# Editing an antibody Fv against a DUF2732 protein

The target was a DUF2732 domain-containing protein from Pseudomonadaceae.

Target sequence, possibly a single domain: MNSAARRTRKTLDLVAYHNERAALAVMKMAERMECQVLRGELLEVIHSLNQDAADLRQVRQALDVDERRRA

Starting Fv, numbered sequentially along each chain: VH: EVQLVQSGAEVKKPGSSVKVSCKASGGIFSSLELSWVRQAPGQGLEWMGGIIPQFGTINYAQKFQGRVTITADESTSTAYMELSSLRSEDTAVYYCARLFWYVVVDPRGDGSWGQGTLVTVSS VL: NFMLTQPHSVSESPGKTVTISCTRSSGSGRFIFVYWYQQRPGSAPTTVIYRSDGGPSGVPDRFSGSIDSSSNSASLTISGLKTEDEADYYCQSNDYTKSVIVFGGGTKLTVL

Co-folded model of the target and the binder:
């Protein structure tokens, strides 16, 4: 595995993690938000961040399966 | 999808310790949020604590603070829960589970549970 | 931590609809996500609801979840009840500030 492939794996992990951390921060706000309209907007952001992280984790997992087969 | 396989049943004496293992497959182990949950006979589910191996993030339920130690070994994709100073009321089935306790729930997560490990504490 | 309160037991006939409630204690913040677990006798729990704001993911359509923000409660609804639905059901939510998980006390569903 070359350095570009290693860098790609690390980038996927880091970006997924950042999205997960951001979703958590927004969740803490949503939990304390009394305004129903604003809370709904926060939930939409949380959903998008979780979806992106899940997609990145799925792609990252596919790279691990492929690497195990070559090893 | 993540699969969790636990170590076998154990019989322990009061005052001793038990260490239960949970081997994960089908995911990136370091990024998993893993929890330990126990269930005494006829009782409900009780969260004990969790670990995220990638960040070394560990948190324990207050009830178990000081008696429980949760660790992970990334080279074997295995998490461990050790409970010390065992008493008869620690007799329970111990589960490892993929429960999201630190980050917001992954909408594509499968919420996998291990098969459970019966720990019996008797003299 | 907050508490999640469930009825101890519910029962209903095959083919009918049952609803199991899960109420988050007062003054503890809003119920945002709820998770529901099914546990048949002698088995490990299985996840039946991943999210509280829509239908179940990877679970038959007859299982559904909802949250009522005004009463700060969640509900698991099972329609077309089958005998294999007889199980214990647990709700779960998170205290995101403390990074802990809170389970409800569980509800025994009997299908008569």
């Amino acid at each position: 595995m070359n350095s570009a492939a290693r860098r790609t794996r690390k980038t996927l992990d880091l970006v997924a993690y950042h999205n997960e951390r951001a979703a958590l921060a927004v969740m803490k706000m949503a939990e304390r938000m009394e305004c129903q309209v604003l809370r709904g907007e926060l939930l939409e952001v949380i959903h998008s961040l979780n979806q992106d992280a899940a997609d990145l984790r799925q792609v990252r997992q596919a790279l691990d399966v492929d690497e195990r087969r070559r090893a | 999808e993540v699969q969790l396989v636990q170590s076998g049943a154990e019989v322990k004496k009061p005052g001793s310790s038990v260490k239960v293992s949970c081997k994960a497959s089908g995911g990136i182990f370091s990024s998993l949020e893993l929890s330990w949950v126990r269930q005494a006979p006829g009782q409900g589910l009780e969260w004990m604590g969790g670990i995220i191996p990638q960040f070394g993030t560990i948190n324990y339920a207050q009830k178990f603070q000081g008696r429980v130690t949760i660790t992970a070994d990334e080279s074997t994709s295995t998490a461990y829960m050790e409970l010390s100073s065992l008493r008869s009321e620690d007799t329970a089935v111990y589960y490892c589970a993929r429960l999201f306790w630190y980050v917001v729930v992954d909408p594509r997560g499968d919420g996998s549970w291990g098969q459970g490990t019966l720990v019996t504490v008797s003299s | 931590n907050f508490m999640l309160t469930q009825p101890h037991s519910v029962s209903e006939s095959p083919g009918k609809t049952v609803t199991i409630s899960c109420t988050r204690s007062s003054g503890s913040g809003r119920f945002i996500f709820v998770y529901w677990y099914q546990q048949r006798p002698g088995s490990a729990p299985t996840t039946v609801i991943y999210r509280s704001d829509g239908g179940p993911s990877g679970v038959p359509d007859r299982f559904s979840g909802s949250i009522d923000s005004s009463s700060n409660s969640a509900s698991l609804t099972i329609s077309g009840l089958k005998t294999e639905d007889e199980a214990d059901y647990y709700c779960q939510s998170n205290d995101y500030t403390k990074s802990v998980i809170v389970f409800g006390g569980g509800t025994k569903l009997t299908v008569l």

None of these antibodies was made or assayed; all structures and binding effects are predictions.

## Light-chain Ile32Gln

Ile32, in CDR-L1, lay against target Met27, Ala30, Glu31 and Leu43. Following Ile32Gln, the complex was predicted to be less stable than with the starting design, which remained the current lead. The variant could not be placed reliably on the target. A polar amide probably suited this largely hydrophobic patch poorly.

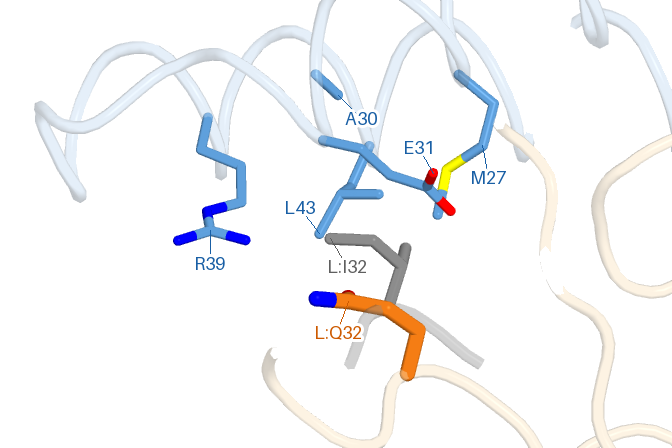
Light-chain Ile32Gln, with the old side chain gray, the new one orange, and target Met27, Ala30, Glu31, Arg39 and Leu43 blue. Here and below, any dashes link polar atoms that lie close in one sampled model; a bond that most other predictions lack is treated as absent in the text.

## Light-chain Tyr96Phe

Tyr96, in CDR-L3, rested on target Leu24 and Met27. By the model's reckoning, the Tyr96Phe variant was a weaker binder than the current lead. No dependable binding geometry emerged. Phenylalanine keeps the ring and drops only the hydroxyl, so that group appeared to matter, although the contacts did not show why.

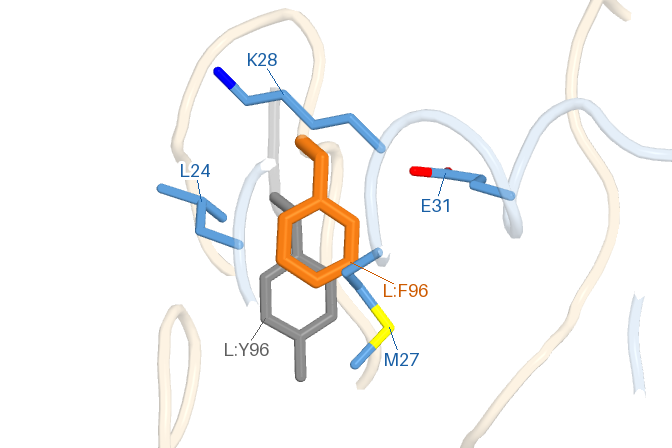
Light-chain Tyr96Phe beside target Leu24, Met27, Lys28 and Glu31.

## Light-chain Ile32Pro

Proline replaced the isoleucine that covered target Met27, Ala30, Glu31 and Leu43. In the Ile32Pro variant, predicted recognition of the target was poorer, and its contacts were uncertain. Proline is nonpolar, but its short reach and constrained backbone may have kept the loop from filling the patch.

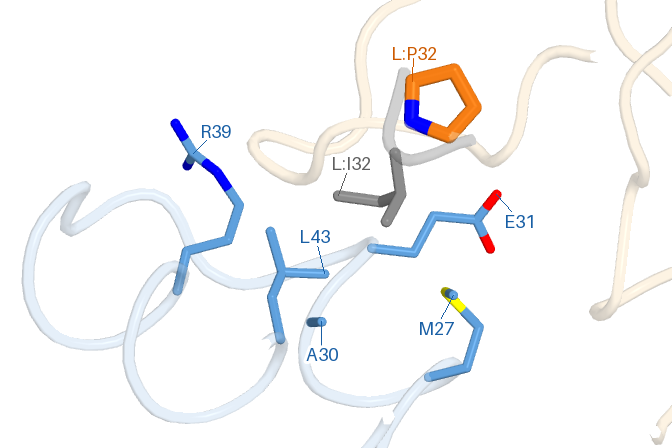
Light-chain Ile32Pro laid onto the earlier pose, with target Met27, Ala30, Glu31 and Leu43.

## Light-chain Tyr96His

This edit exchanged the tyrosine on target Leu24 and Met27 for histidine. With Tyr96His, the Fv was predicted to bind more loosely, and the starting design stayed the lead. The variant had no well-defined pose. Its smaller, more polar ring presumably could not stand in for tyrosine against these nonpolar side chains.

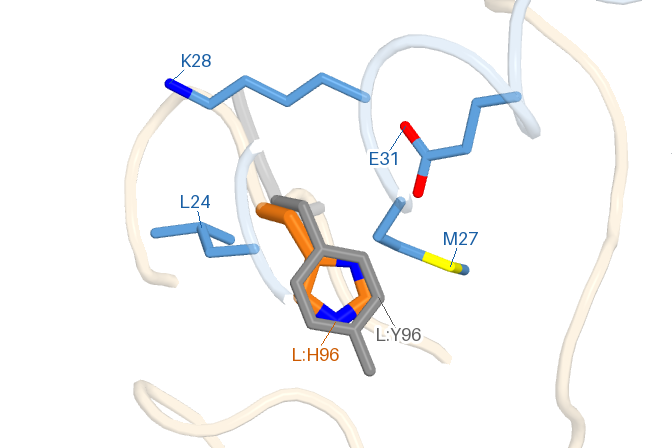
Light-chain Tyr96His beside target Leu24, Met27, Lys28 and Glu31.

## Heavy-chain Ser31Arg

Ser31, in CDR-H1, touched target Arg57. Computationally, the binder carrying Ser31Arg bound favorably compared with the current lead, and the edit was carried forward.

The arginine also lay against target Arg57, despite their like charges, and the pose shifted. Heavy-chain Phe55 gained contact with target Arg21 and Leu24, and light-chain Thr97 hydrogen-bonded to target Glu31. Heavy-chain Val103 and Val104 left target Glu20 and Met27, respectively. The benefit may have come from this resettling more than from the arginine's own contact.

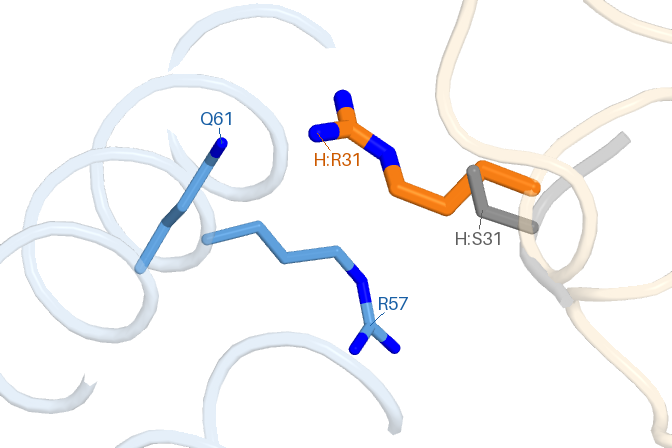
Heavy-chain Ser31Arg near target Arg57 and Gln61, with the old binder laid onto the new pose.

## Light-chain Tyr96Phe on the new lead

In the shifted pose, light-chain Tyr96 touched target Leu24, Met27, Lys28 and Glu31. For the binder carrying Tyr96Phe, predicted association was strongly disfavored relative to the current lead. Again the Fv could not be positioned with confidence. A loss in both backgrounds strengthened the inference that the hydroxyl mattered, and tyrosine stayed.

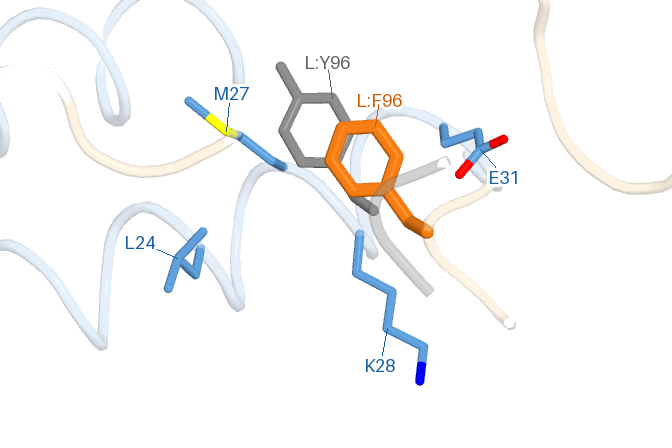
Light-chain Tyr96Phe with target Leu24, Met27, Lys28 and Glu31.

## Heavy-chain Phe55Tyr

Phe55, in CDR-H2, leaned on target Arg21 and Leu24. Following Phe55Tyr, the modelled complex was about equally stable, and the edit was not kept. The tyrosine instead met target Tyr17 and hydrogen-bonded to target Glu20, while light-chain Ser28 gained a backbone hydrogen bond with target Arg32. One set of contacts seemed to replace another of similar worth.

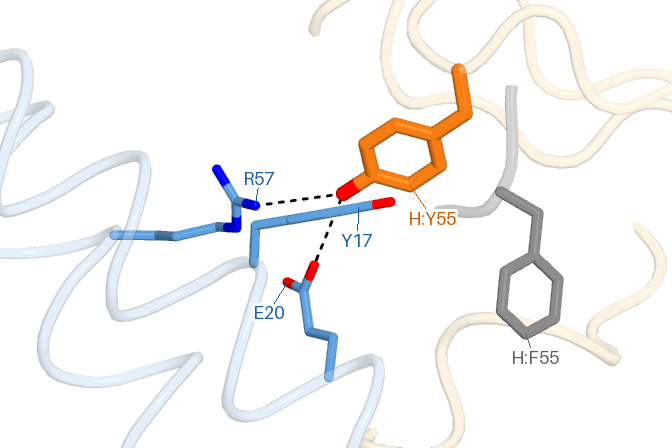
Heavy-chain Phe55Tyr near target Tyr17, Glu20 and Arg57, with the old binder laid onto the new pose.

## Heavy-chain Phe55Arg

The same phenylalanine, on target Arg21 and Leu24, next became arginine. The model rated the Phe55Arg variant a weaker binder than the current lead. Its placement was unreliable, but trading a nonpolar ring for a positive charge beside target Arg21 could have cost packing and added repulsion.

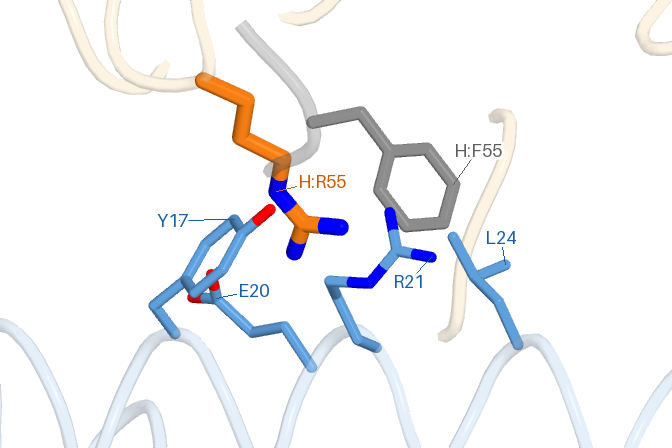
Heavy-chain Phe55Arg laid onto the earlier pose, with target Tyr17, Glu20, Arg21 and Leu24.

## Heavy-chain Gln54Lys

Gln54, also in CDR-H2, touched target Glu20. In the Gln54Lys variant, computed recognition was poorer, so glutamine stayed. Lysine might have been expected to pair with the glutamate, but no trustworthy structure supported such a salt bridge, and the contacts left the loss unexplained.

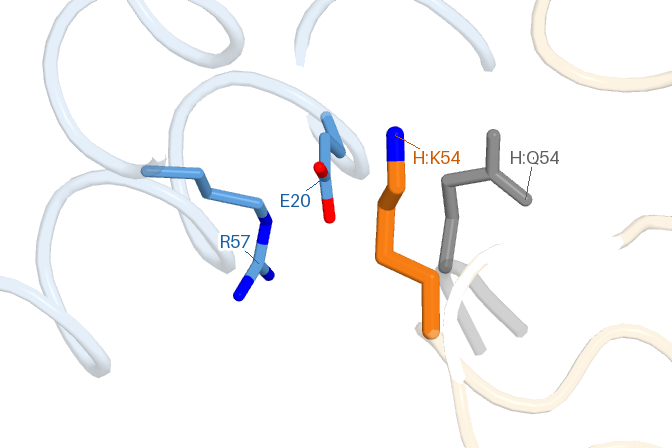
Heavy-chain Gln54Lys laid onto the earlier pose, with target Glu20 and Arg57.

## Light-chain Ile32Leu

In the current lead, light-chain Ile32 contacted target Ala30, Glu31 and Leu43. With Ile32Leu, the Fv was predicted to bind more tightly and became the new lead.

Leucine kept those contacts and also reached target Met27. Elsewhere, heavy-chain Tyr102 met target Asn50, and light-chain Phe33 met target Leu43. Leucine matches isoleucine in size and nonpolar character but branches farther from the backbone, which probably fitted the patch more closely.

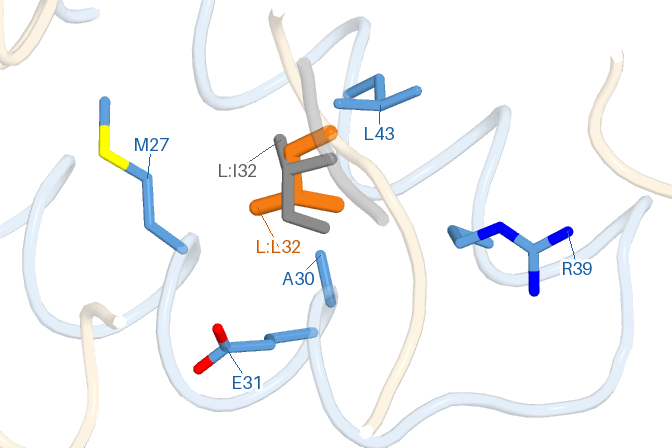
Light-chain Ile32Leu among target Met27, Ala30, Glu31, Arg39 and Leu43.

## Light-chain Arg30Lys

Arg30, in CDR-L1, formed a salt bridge with target Glu34 and a backbone-to-backbone hydrogen bond with target Glu31, and lay against the like-charged target Arg39. Computationally, the binder carrying Arg30Lys bound unfavorably compared with the current lead, so arginine was retained.

Lysine preserved all those interactions. However, heavy-chain Tyr102 lost target Met27 and Asn50, and light-chain Ser69 lost target Gln36. Charge alone was apparently not enough; arginine's longer, flat-ended side chain may have helped seat the wider interface.

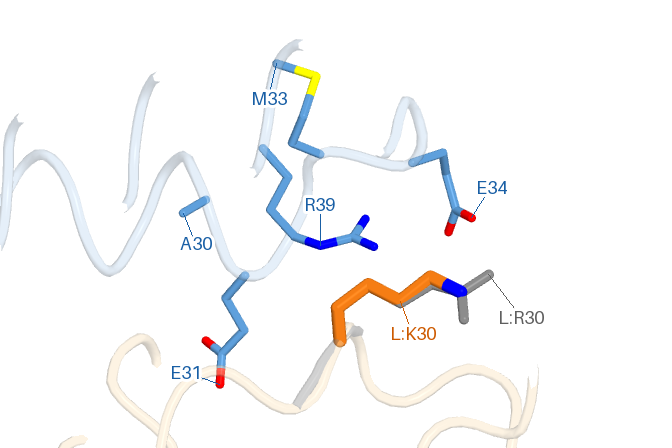
Light-chain Arg30Lys beside target Glu31, Met33, Glu34 and Arg39.

## Light-chain Asp95Ser

Asp95, in CDR-L3, sat near target Glu31, also an acidic residue. For the binder carrying Asp95Ser, predicted association was favored over the current lead, and the edit was carried forward.

Serine hydrogen-bonded to target Glu31. Light-chain Arg30, Tyr96 and Thr97 gained packing against target Glu31, Leu24 and Lys28, respectively, while light-chain Arg24 lost its packing against target Glu31. Replacing repulsion with a hydrogen bond likely let the loop settle onto the target helix.

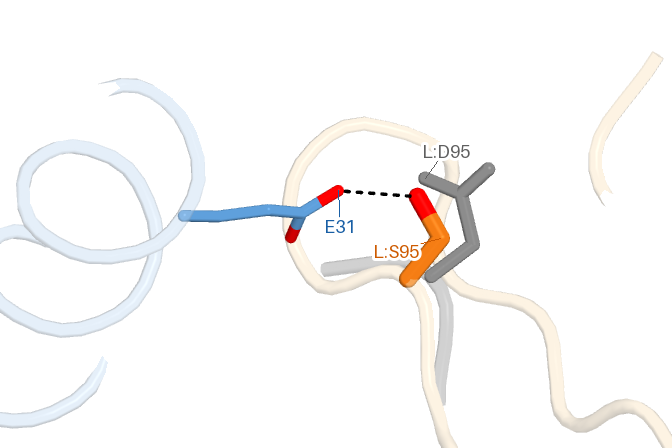
Light-chain Asp95Ser beside target Glu31.

## Heavy-chain Phe55Leu

Heavy-chain Phe55 now touched only target Leu24. Following Phe55Leu, the predicted complex was about as stable as before, and the lead was unchanged. Leucine made the same contact, suggesting that nonpolar packing here did not require an aromatic ring.

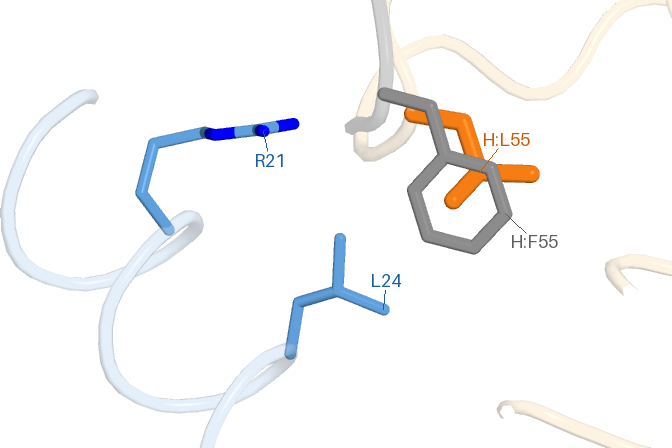
Heavy-chain Phe55Leu beside target Arg21 and Leu24.

## Heavy-chain Ile28Leu

Ile28, in CDR-H1, only grazed target Gln61. By the model's reckoning, the Ile28Leu variant was about as good a binder as the current lead, and it was not adopted. Leucine made no consistent target contact, so this peripheral position probably contributed little with either side chain.

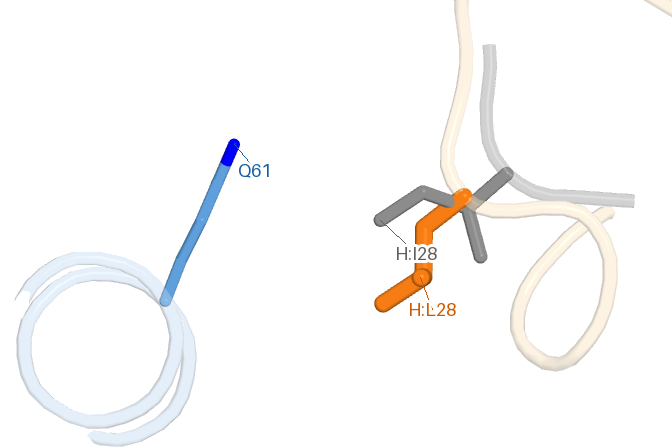
Heavy-chain Ile28Leu near target Gln61.

## Light-chain Leu32Tyr

Light-chain Leu32 nestled among target Met27, Ala30, Glu31, Arg39 and Leu43. In the Leu32Tyr variant, predicted recognition was far poorer than in the current lead. No convincing arrangement of the complex emerged. The rigid ring was probably too bulky for the space that leucine occupied.

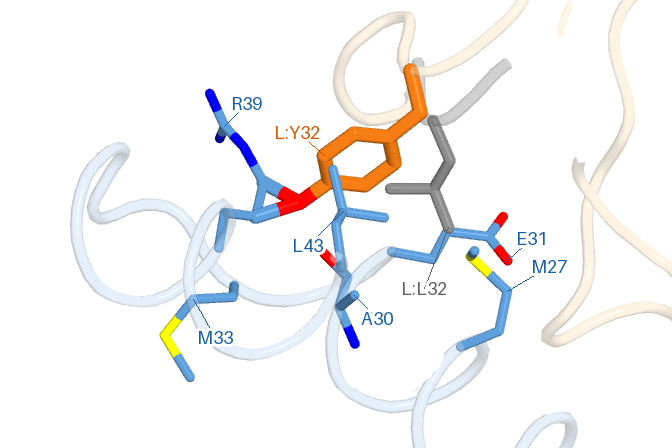
Light-chain Leu32Tyr among target Met27, Ala30, Glu31, Met33, Arg39 and Leu43.

## Light-chain Leu32Trp

Tryptophan replaced the same leucine in the patch around target Met27 and Leu43. With Leu32Trp, the Fv was predicted to bind far more loosely, and leucine stayed. The new contacts could not be assigned. Because tryptophan is largely hydrophobic, its size and shape were the likelier problem.

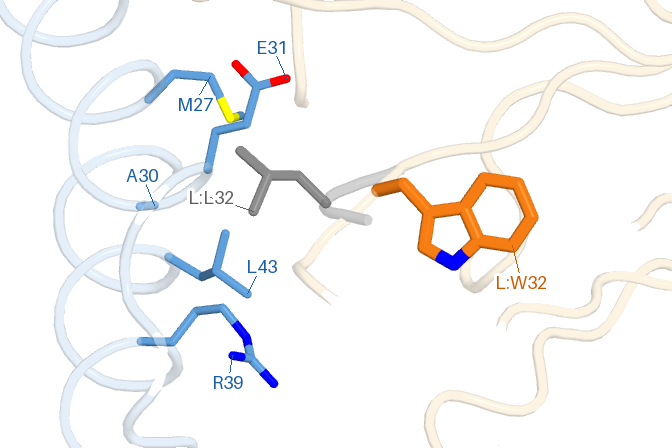
Light-chain Leu32Trp among target Met27, Ala30, Glu31, Arg39 and Leu43.

## Heavy-chain Gln54Trp

Heavy-chain Gln54 by now merely brushed target Glu20 and Arg21. Computationally, the binder carrying Gln54Trp bound comparably to the current lead and did not replace it. Tryptophan rested against target Glu20, but heavy-chain Arg31 lost its packing with target Arg57, and light-chain Ser69 lost a hydrogen bond to target Arg39. The gain and losses may have cancelled.

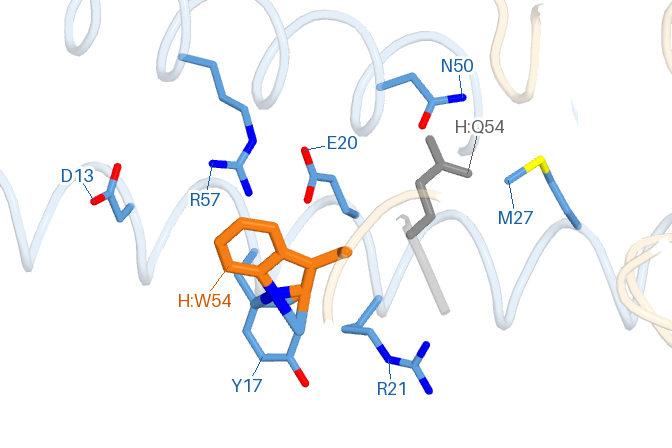
Heavy-chain Gln54Trp with target residues including Tyr17, Glu20, Arg21 and Arg57.

## Heavy-chain Ser31Arg + light-chain Ile32Leu + light-chain Asp95Ser

The best design combined these three edits. It was predicted to bind far better than the starting Fv, with moderate confidence in the modelled interface.

Final sequence: VH: EVQLVQSGAEVKKPGSSVKVSCKASGGIFSRLELSWVRQAPGQGLEWMGGIIPQFGTINYAQKFQGRVTITADESTSTAYMELSSLRSEDTAVYYCARLFWYVVVDPRGDGSWGQGTLVTVSS VL: NFMLTQPHSVSESPGKTVTISCTRSSGSGRFLFVYWYQQRPGSAPTTVIYRSDGGPSGVPDRFSGSIDSSSNSASLTISGLKTEDEADYYCQSNSYTKSVIVFGGGTKLTVL

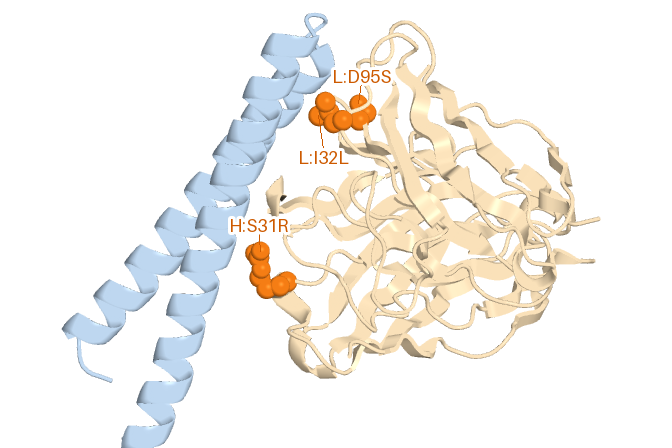
The whole final complex, with the target pale blue, the binder pale orange, and side chains that differ from the start as orange spheres.

The predictions favored an interface carried mainly by the light chain. At light-chain position 32, they preferred a medium-sized aliphatic residue, leucine over isoleucine, against target Met27, Ala30 and Leu43. Light-chain position 96 called for tyrosine over target Leu24, Met27 and Lys28, and light-chain position 30 for arginine facing target Glu34. Target Glu31 was best served by hydrogen-bonding or positive partners, supplied by light-chain Ser95, Thr97 and Arg24.

On the heavy chain, the predictions favored arginine over serine at position 31 and accepted phenylalanine, tyrosine or leucine at position 55. Heavy-chain Tyr102 and Val104 made contacts around target Asn50, but neither was varied.

The predictions argued against glutamine, proline or a large aromatic residue at light-chain position 32, phenylalanine or histidine at light-chain 96, lysine at light-chain 30, an acidic side chain beside target Glu31, and a positive charge at heavy-chain 54 or 55.